The target was a bacterial 5-oxoprolinase subunit B family protein, possibly a single domain of it: MAVVYDGPDLAEVAGQTGLSEAEVVAAHTATPWRVAFGGFAPGFAYLVGGDPRLRVPRRAEPRTTVPAGSVGLAGEFSGVYPRASPGGWQLIGRTDVVLWDLDREPPALLAAGATVRFVAVPA

The starting binder was a nanobody of 117 residues: QVQLQESGGGLVQAGGSLRLSCKASGITFSIYDMTWYRQAPGKERELVALIGSGGGTYTVDSVKGRFTISRDNVQNTVYLEMNNLKPEDTAVYYCNANSPGLGGEYWGQGTQVTVSS

A model of the two together, with the target as the first chain:
Amino acid sequence: MAVVYDGPDLAEVAGQTGLSEAEVVAAHTATPWRVAFGGFAPGFAYLVGGDPRLRVPRRAEPRTTVPAGSVGLAGEFSGVYPRASPGGWQLIGRTDVVLWDLDREPPALLAAGATVRFVAVPA
Amino acid sequence: QVQLQESGGGLVQAGGSLRLSCKASGITFSIYDMTWYRQAPGKERELVALIGSGGGTYTVDSVKGRFTISRDNVQNTVYLEMNNLKPEDTAVYYCNANSPGLGGEYWGQGTQVTVSS
Repeated sequence: MAVVYDGPDLAEVAGQTGLSEAEVVAAHTATPWRVAFGGFAPGFAYLVGGDPRLRVPRRAEPRTTVPAGSVGLAGEFSGVYPRASPGGWQLIGRTDVVLWDLDREPPALLAAGATVRFVAVPA
Repeated sequence: QVQLQESGGGLVQAGGSLRLSCKASGITFSIYDMTWYRQAPGKERELVALIGSGGGTYTVDSVKGRFTISRDNVQNTVYLEMNNLKPEDTAVYYCNANSPGLGGEYWGQGTQVTVSS
């Protein structure tokens, strides 16, 4: 999955983990993530099995609106917001990948048991 | 006020079974994803099992086939059925309510599970 790592919380995540921003991106992209299951909204999946150095708390104050395609971290999880919504996950990047599409079979891109590998791409 | 109250912990011999419960109040339980975590002394808290608001489940490999998570949206309760318990399952087990689309995350106080050899 191609990600532009320009999320508004990337610097905050770097500070909380003791990593540089480049090291956060390297950690997020180097380890494949596994789809645990879908929840929250159609097309959303909890991703597990990532680098344990990326464990960060939710934001103290959630955002009123998180854009669709936002790539986040919270606790042990990563995930991609499939639509605009409120949210408290820390946002490290964005993707243009469509997570829920009724013209697909199945509609969800991220199926339980699948593996997701993130790839850093330029803006 | 939001409260998550775990129960059902205790002392059990290896190979035994326990059923943990976590009753939620002060939230719209049906829209939250519910998670069991555990923390052994001197170790980091770790994920055990997760159940989505829509009923999908995930269980970590170390307990897969032995632990089953379920929920009852009428009774606002999440369960963890633990079978074939091993001494390495000894920990405080915590209930968590979370949603990526909500600002809140809620934790219970934990229930002790001790598995003797």

Residues are numbered sequentially along each chain, not by an antibody scheme. All structures and outcomes were computed, and no binding was measured.

The site combined an aromatic surface with charged loops. In the starting model, the binder's CDR3 placed P100 among target F40, F44, Y46, Y81 and W89 and ran alongside target R58. CDR1 reached target Y46 through D33, CDR2 lay against the strand bearing target A36 and F37, and the framework met target R55, E76 and F77.

The first mutant, P100→A in CDR3, ranked lower than the starting design. Proline had nestled among five target aromatics, whereas alanine yielded no reliable pose. The ring probably supplied both nonpolar surface and loop rigidity.

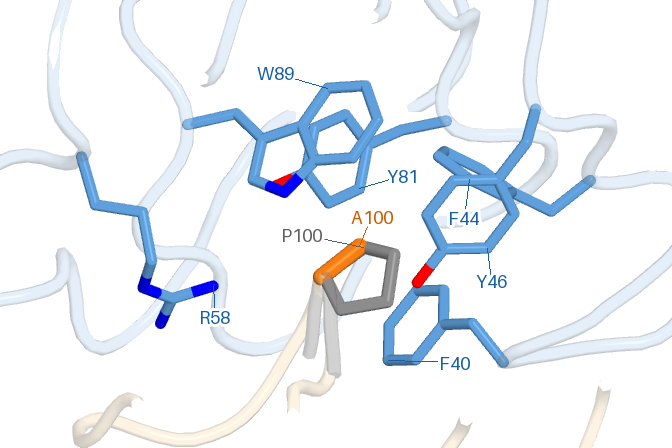
P100→A beside target F40, F44, Y46, Y81 and W89, with the old side chain gray, the new one orange and target residues blue. Only one of the repeated predictions is pictured each time, with dashes for its possible hydrogen bonds; only those that persist from model to model count as bonds in the text.

Combining D33→N in CDR1 with G103→D in CDR3 also gave a lower rank. D33 had hydrogen-bonded to target Y46, while G103 had only grazed target R58 and P62. The mutant could not be placed confidently, and neither edit could be singled out.

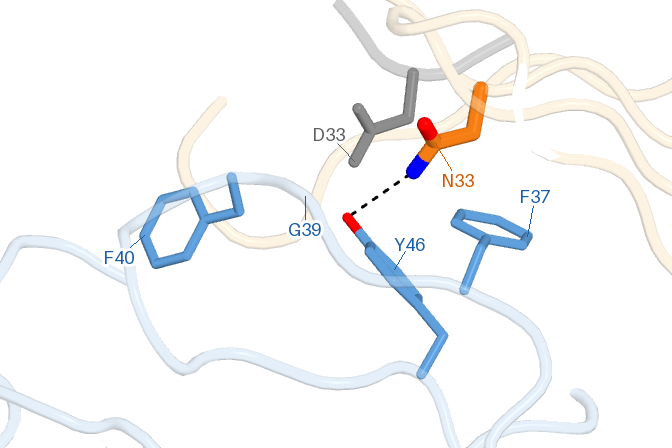
D33→N near target F37, G39, F40 and Y46.

Two CDR2 edits, G54→N and Y58→F, ranked far higher and were carried forward. N54 brushed target F37, G38 and G39, where glycine had made no steady contact. Without the hydroxyl, binder position 58 lost its hydrogen bond to target R34 but still packed against target A36 and V48. Binder D61 now formed a salt bridge with R34, and binder Y37 a hydrogen bond with target E76. These framework contacts may explain the gain.

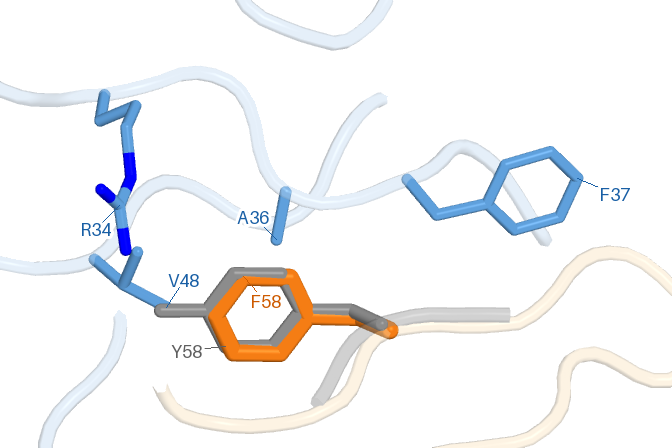
Y58→F beside target R34, A36, F37 and V48.

With N98→S in CDR3, the rank rose far higher again, and serine was kept. Asparagine had hydrogen-bonded to target Y46 and R58, and serine retained only the R58 bond. Meanwhile, binder L50 gained packing against target F37 and F77, and binder N54 bonded to the backbone of target G38. A smaller, uncharged side chain may have let the whole binder settle better.

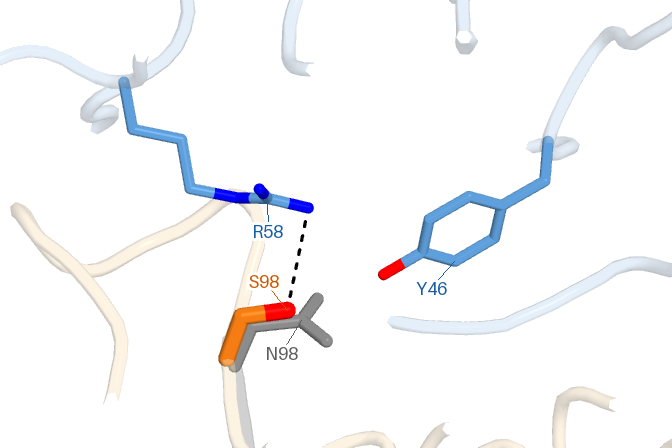
N98→S with target Y46 and R58.

The mutant carrying D33→G and, in CDR3, L102→A ranked far lower than the best design so far. Glycine gave up the hold on target Y46, while alanine, like leucine, only skimmed the target's loops. New CDR3 backbone bonds appeared, but the salt bridge from binder D61 to target R34 was lost.

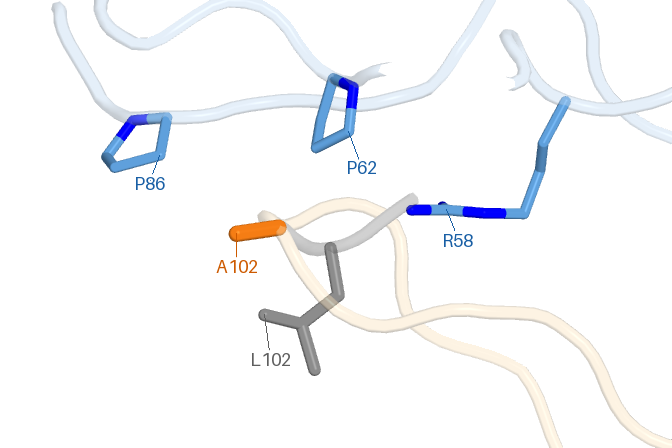
L102→A near target R58, P62 and P86.

I51→V in CDR2, together with S98→R, ranked lower. Valine lost a faint contact with target F37. Arginine packed against target Y46 and F77 instead of bonding to R58, and binder E105 lost its salt bridge to that residue. A positive charge so near the target's arginine was plausibly unfavorable.

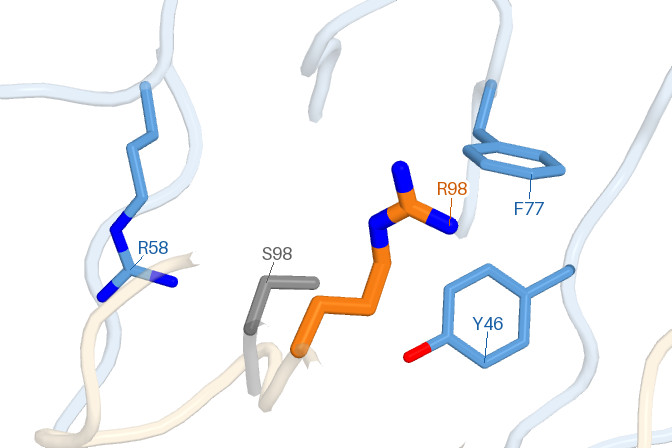
S98→R among target Y46, R58 and F77.

On its own, L102→A ranked far lower. Leucine had scarcely met target P62 and G88, and alanine actually packed against target P86, so direct contacts did not explain the drop. However, binder S98 let go of target R58, and binder G104 lost its backbone bond to target R59. Leucine may have helped shape the loop.

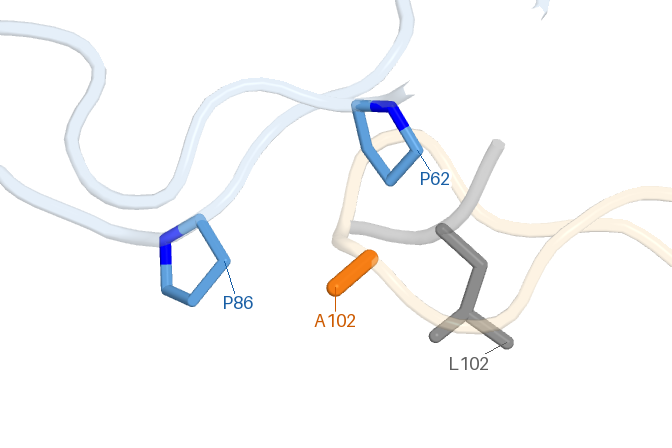
L102→A with target P62 and P86.

Introducing D33→Y with L50→W in CDR2 produced a far lower rank. Both original residues had touched target Y46, with L50 also lying against target F37 and F77. No dependable pose emerged, perhaps because two large rings crowded this surface.

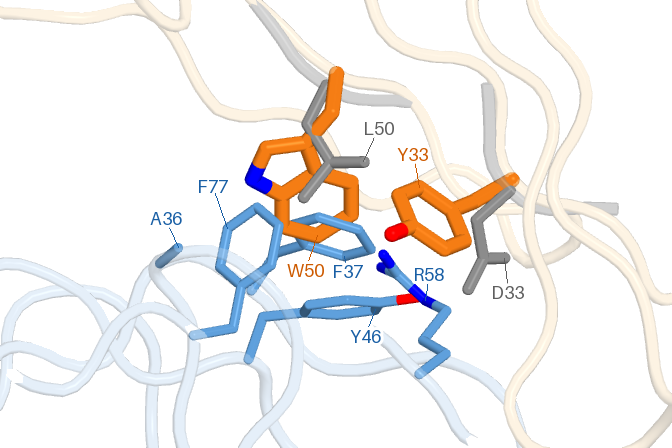
L50→W and D33→Y laid onto the earlier design's pose, near target F37, Y46 and F77.

The CDR3 edit G104→L also ranked far lower. Glycine had made a backbone hydrogen bond with target R59, whereas leucine merely grazed target R58. The bonds from binder S98 to R58 and binder Y37 to target E76 disappeared too. The loop probably relied on a backbone shape that glycine adopts easily.

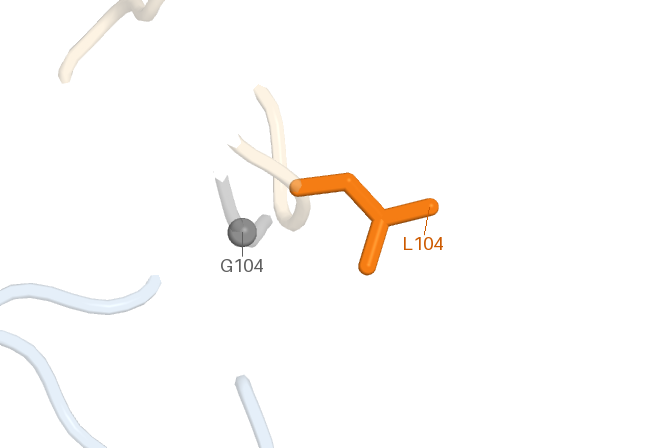
G104→L, with the old binder laid onto the new pose and no target residue close enough to be drawn.

Pairing L50→G with G101→N in CDR3 ranked higher, giving a new best design so far. Glycine surrendered leucine's packing against target F37, Y46 and F77, while N101 turned a glancing contact into packing against target F40 and P86. Binder D33 gained contact with target G39, and binder S53 bonded to the F40 backbone, although binder N54 lost its bond to target G38. The binder may have shifted toward the F40 loop, but the edits' contributions could not be separated.

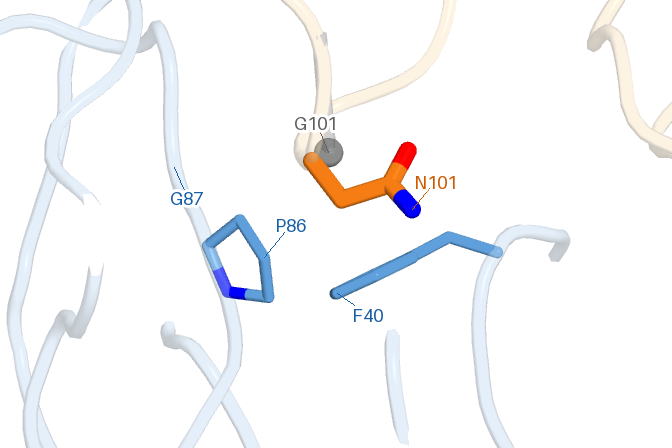
G101→N beside target F40, P86 and G87.

S98→D with G104→Y fell far lower in rank. Aspartate looked well suited, forming a salt bridge with target R58 and hydrogen bonds with target Y46 and W89. Yet tyrosine traded the backbone bond to target R59 for packing against target P62, and binder P100 lost its backbone bond to target G88. Either burying a charge or replacing the glycine could have been costly.

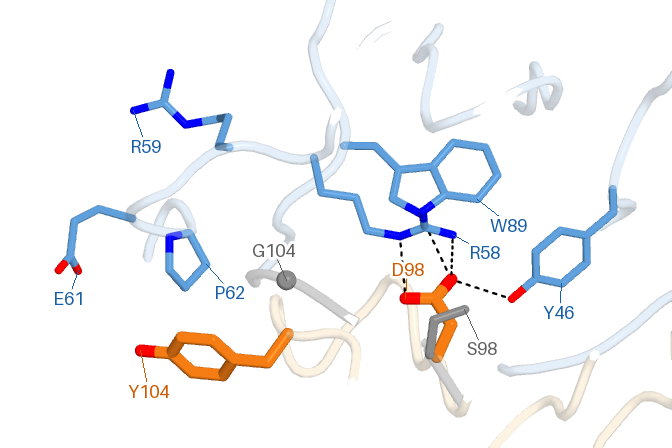
S98→D and G104→Y amid target Y46, R58, R59, P62 and W89.

The mutant with F58→I and P100→K ranked far lower as well. Binder F58 had covered target A36, F37 and V48, and P100 had occupied the aromatic cluster. Neither replacement held a steady contact, suggesting that both nonpolar anchors had been dislodged.

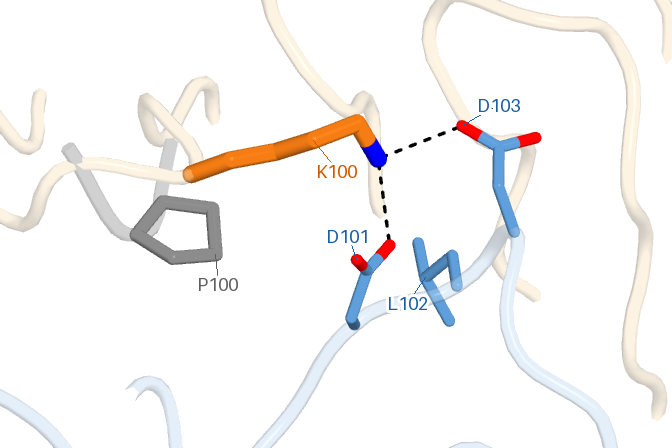
P100→K near target D101, L102 and D103, with the old binder laid onto the new pose.

A single edit, D33→T, ranked lower. Threonine preserved the hydrogen bond to target Y46 and packed against target F37, but lost aspartate's contact with target G39 and its bond to the F40 backbone. The carboxylate's ability to engage both Y46 and that backbone appeared to matter.

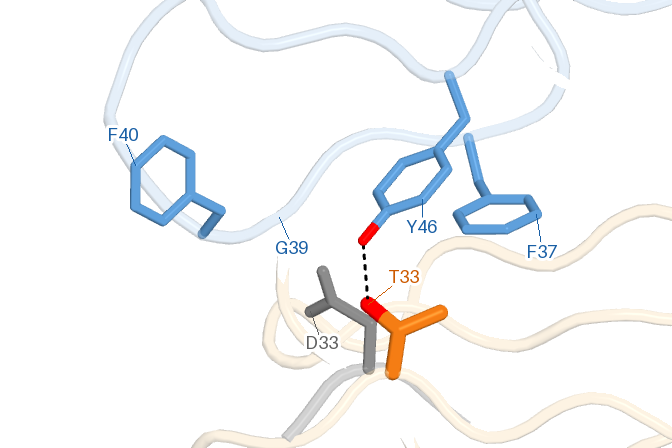
D33→T beside target F37, G39, F40 and Y46.

Together, G50→R and S98→K ranked far lower. Glycine had lain lightly against target F37, and serine had bonded to target R58. The mutant had no trustworthy pose, possibly because two long, positive side chains fitted poorly on an aromatic surface bordered by arginine.

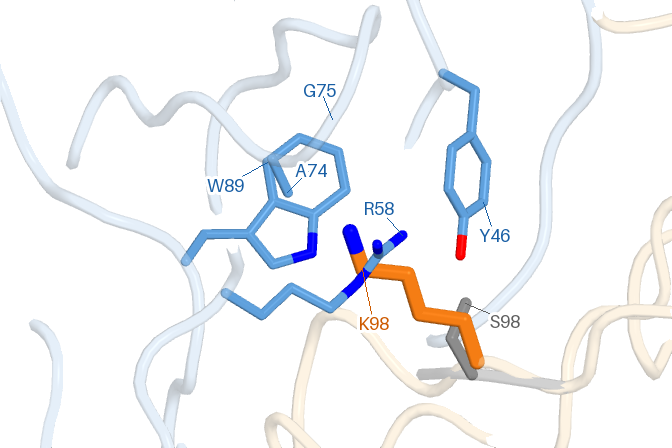
S98→K laid onto the earlier design's pose, near target Y46, R58 and W89.

A far lower rank also followed G52→S in CDR2 with G104→H. Serine packed against target F37, which glycine had only brushed, but binder S53 lost its bond to the target's F40 backbone. Histidine, like leucine and tyrosine before it, forfeited the backbone bond to target R59, again pointing to a need for glycine.

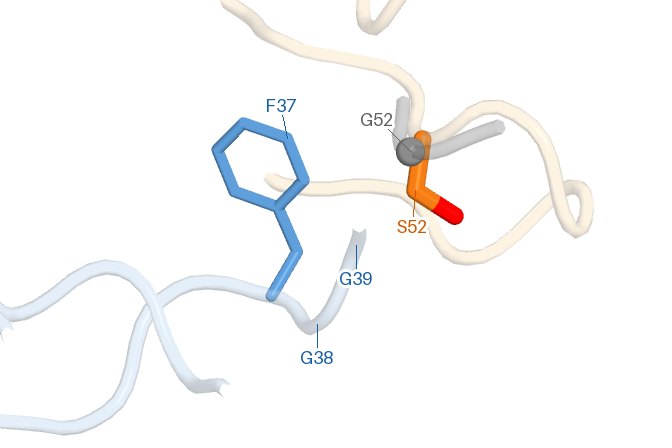
G52→S beside target F37, G38 and G39.

The reversion F58→Y ranked about level with the best design so far and was not kept. Tyrosine still packed against target A36 and F37, though not V48. Either ring thus seemed acceptable, hinting that the earlier gain owed something to G54→N, although the surrounding sequence had since changed.

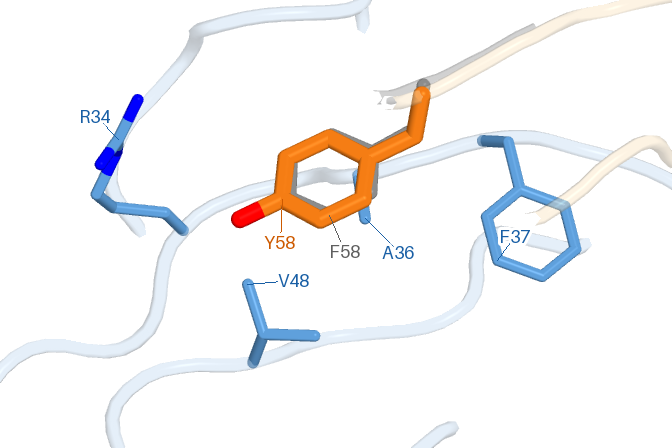
F58→Y with target R34, A36, F37 and V48.

The best design overall carried L50→G, G54→N, Y58→F, N98→S and G101→N. It ranked far higher than the start and had a confidently predicted interface: QVQLQESGGGLVQAGGSLRLSCKASGITFSIYDMTWYRQAPGKERELVAGIGSNGGTFTVDSVKGRFTISRDNVQNTVYLEMNNLKPEDTAVYYCNASSPNLGGEYWGQGTQVTVSS

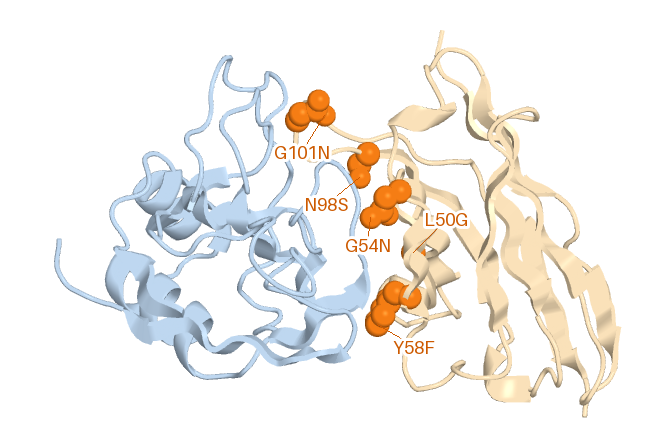
The final complex, with the target pale blue, the binder pale orange and side chains that differ from the start as orange spheres.

The predictions favored a binder with two ring anchors: proline at 100 in the target's aromatic cluster, and phenylalanine or tyrosine at 58 over target A36 and F37. Around these, they favored aspartate at 33 for target Y46 and the F40 backbone, and a small, uncharged serine at 98 for target R58. Leucine at 102 and glycine at 104 appeared to maintain the CDR3 shape. Glycine at 50 with asparagine at 101 was favored as a pair, and asparagine at 54 was tested only alongside F58. At the rim, binder E44, D61 and E105 paired with target R55, R34 and R58, while binder Y37 and L47 met target E76 and F77. The predictions argued against replacing P100, shortening L102 or adding a side chain at 104. On the weaker evidence of paired edits, they also disfavored bulk at 33 and 50 and charge at 98.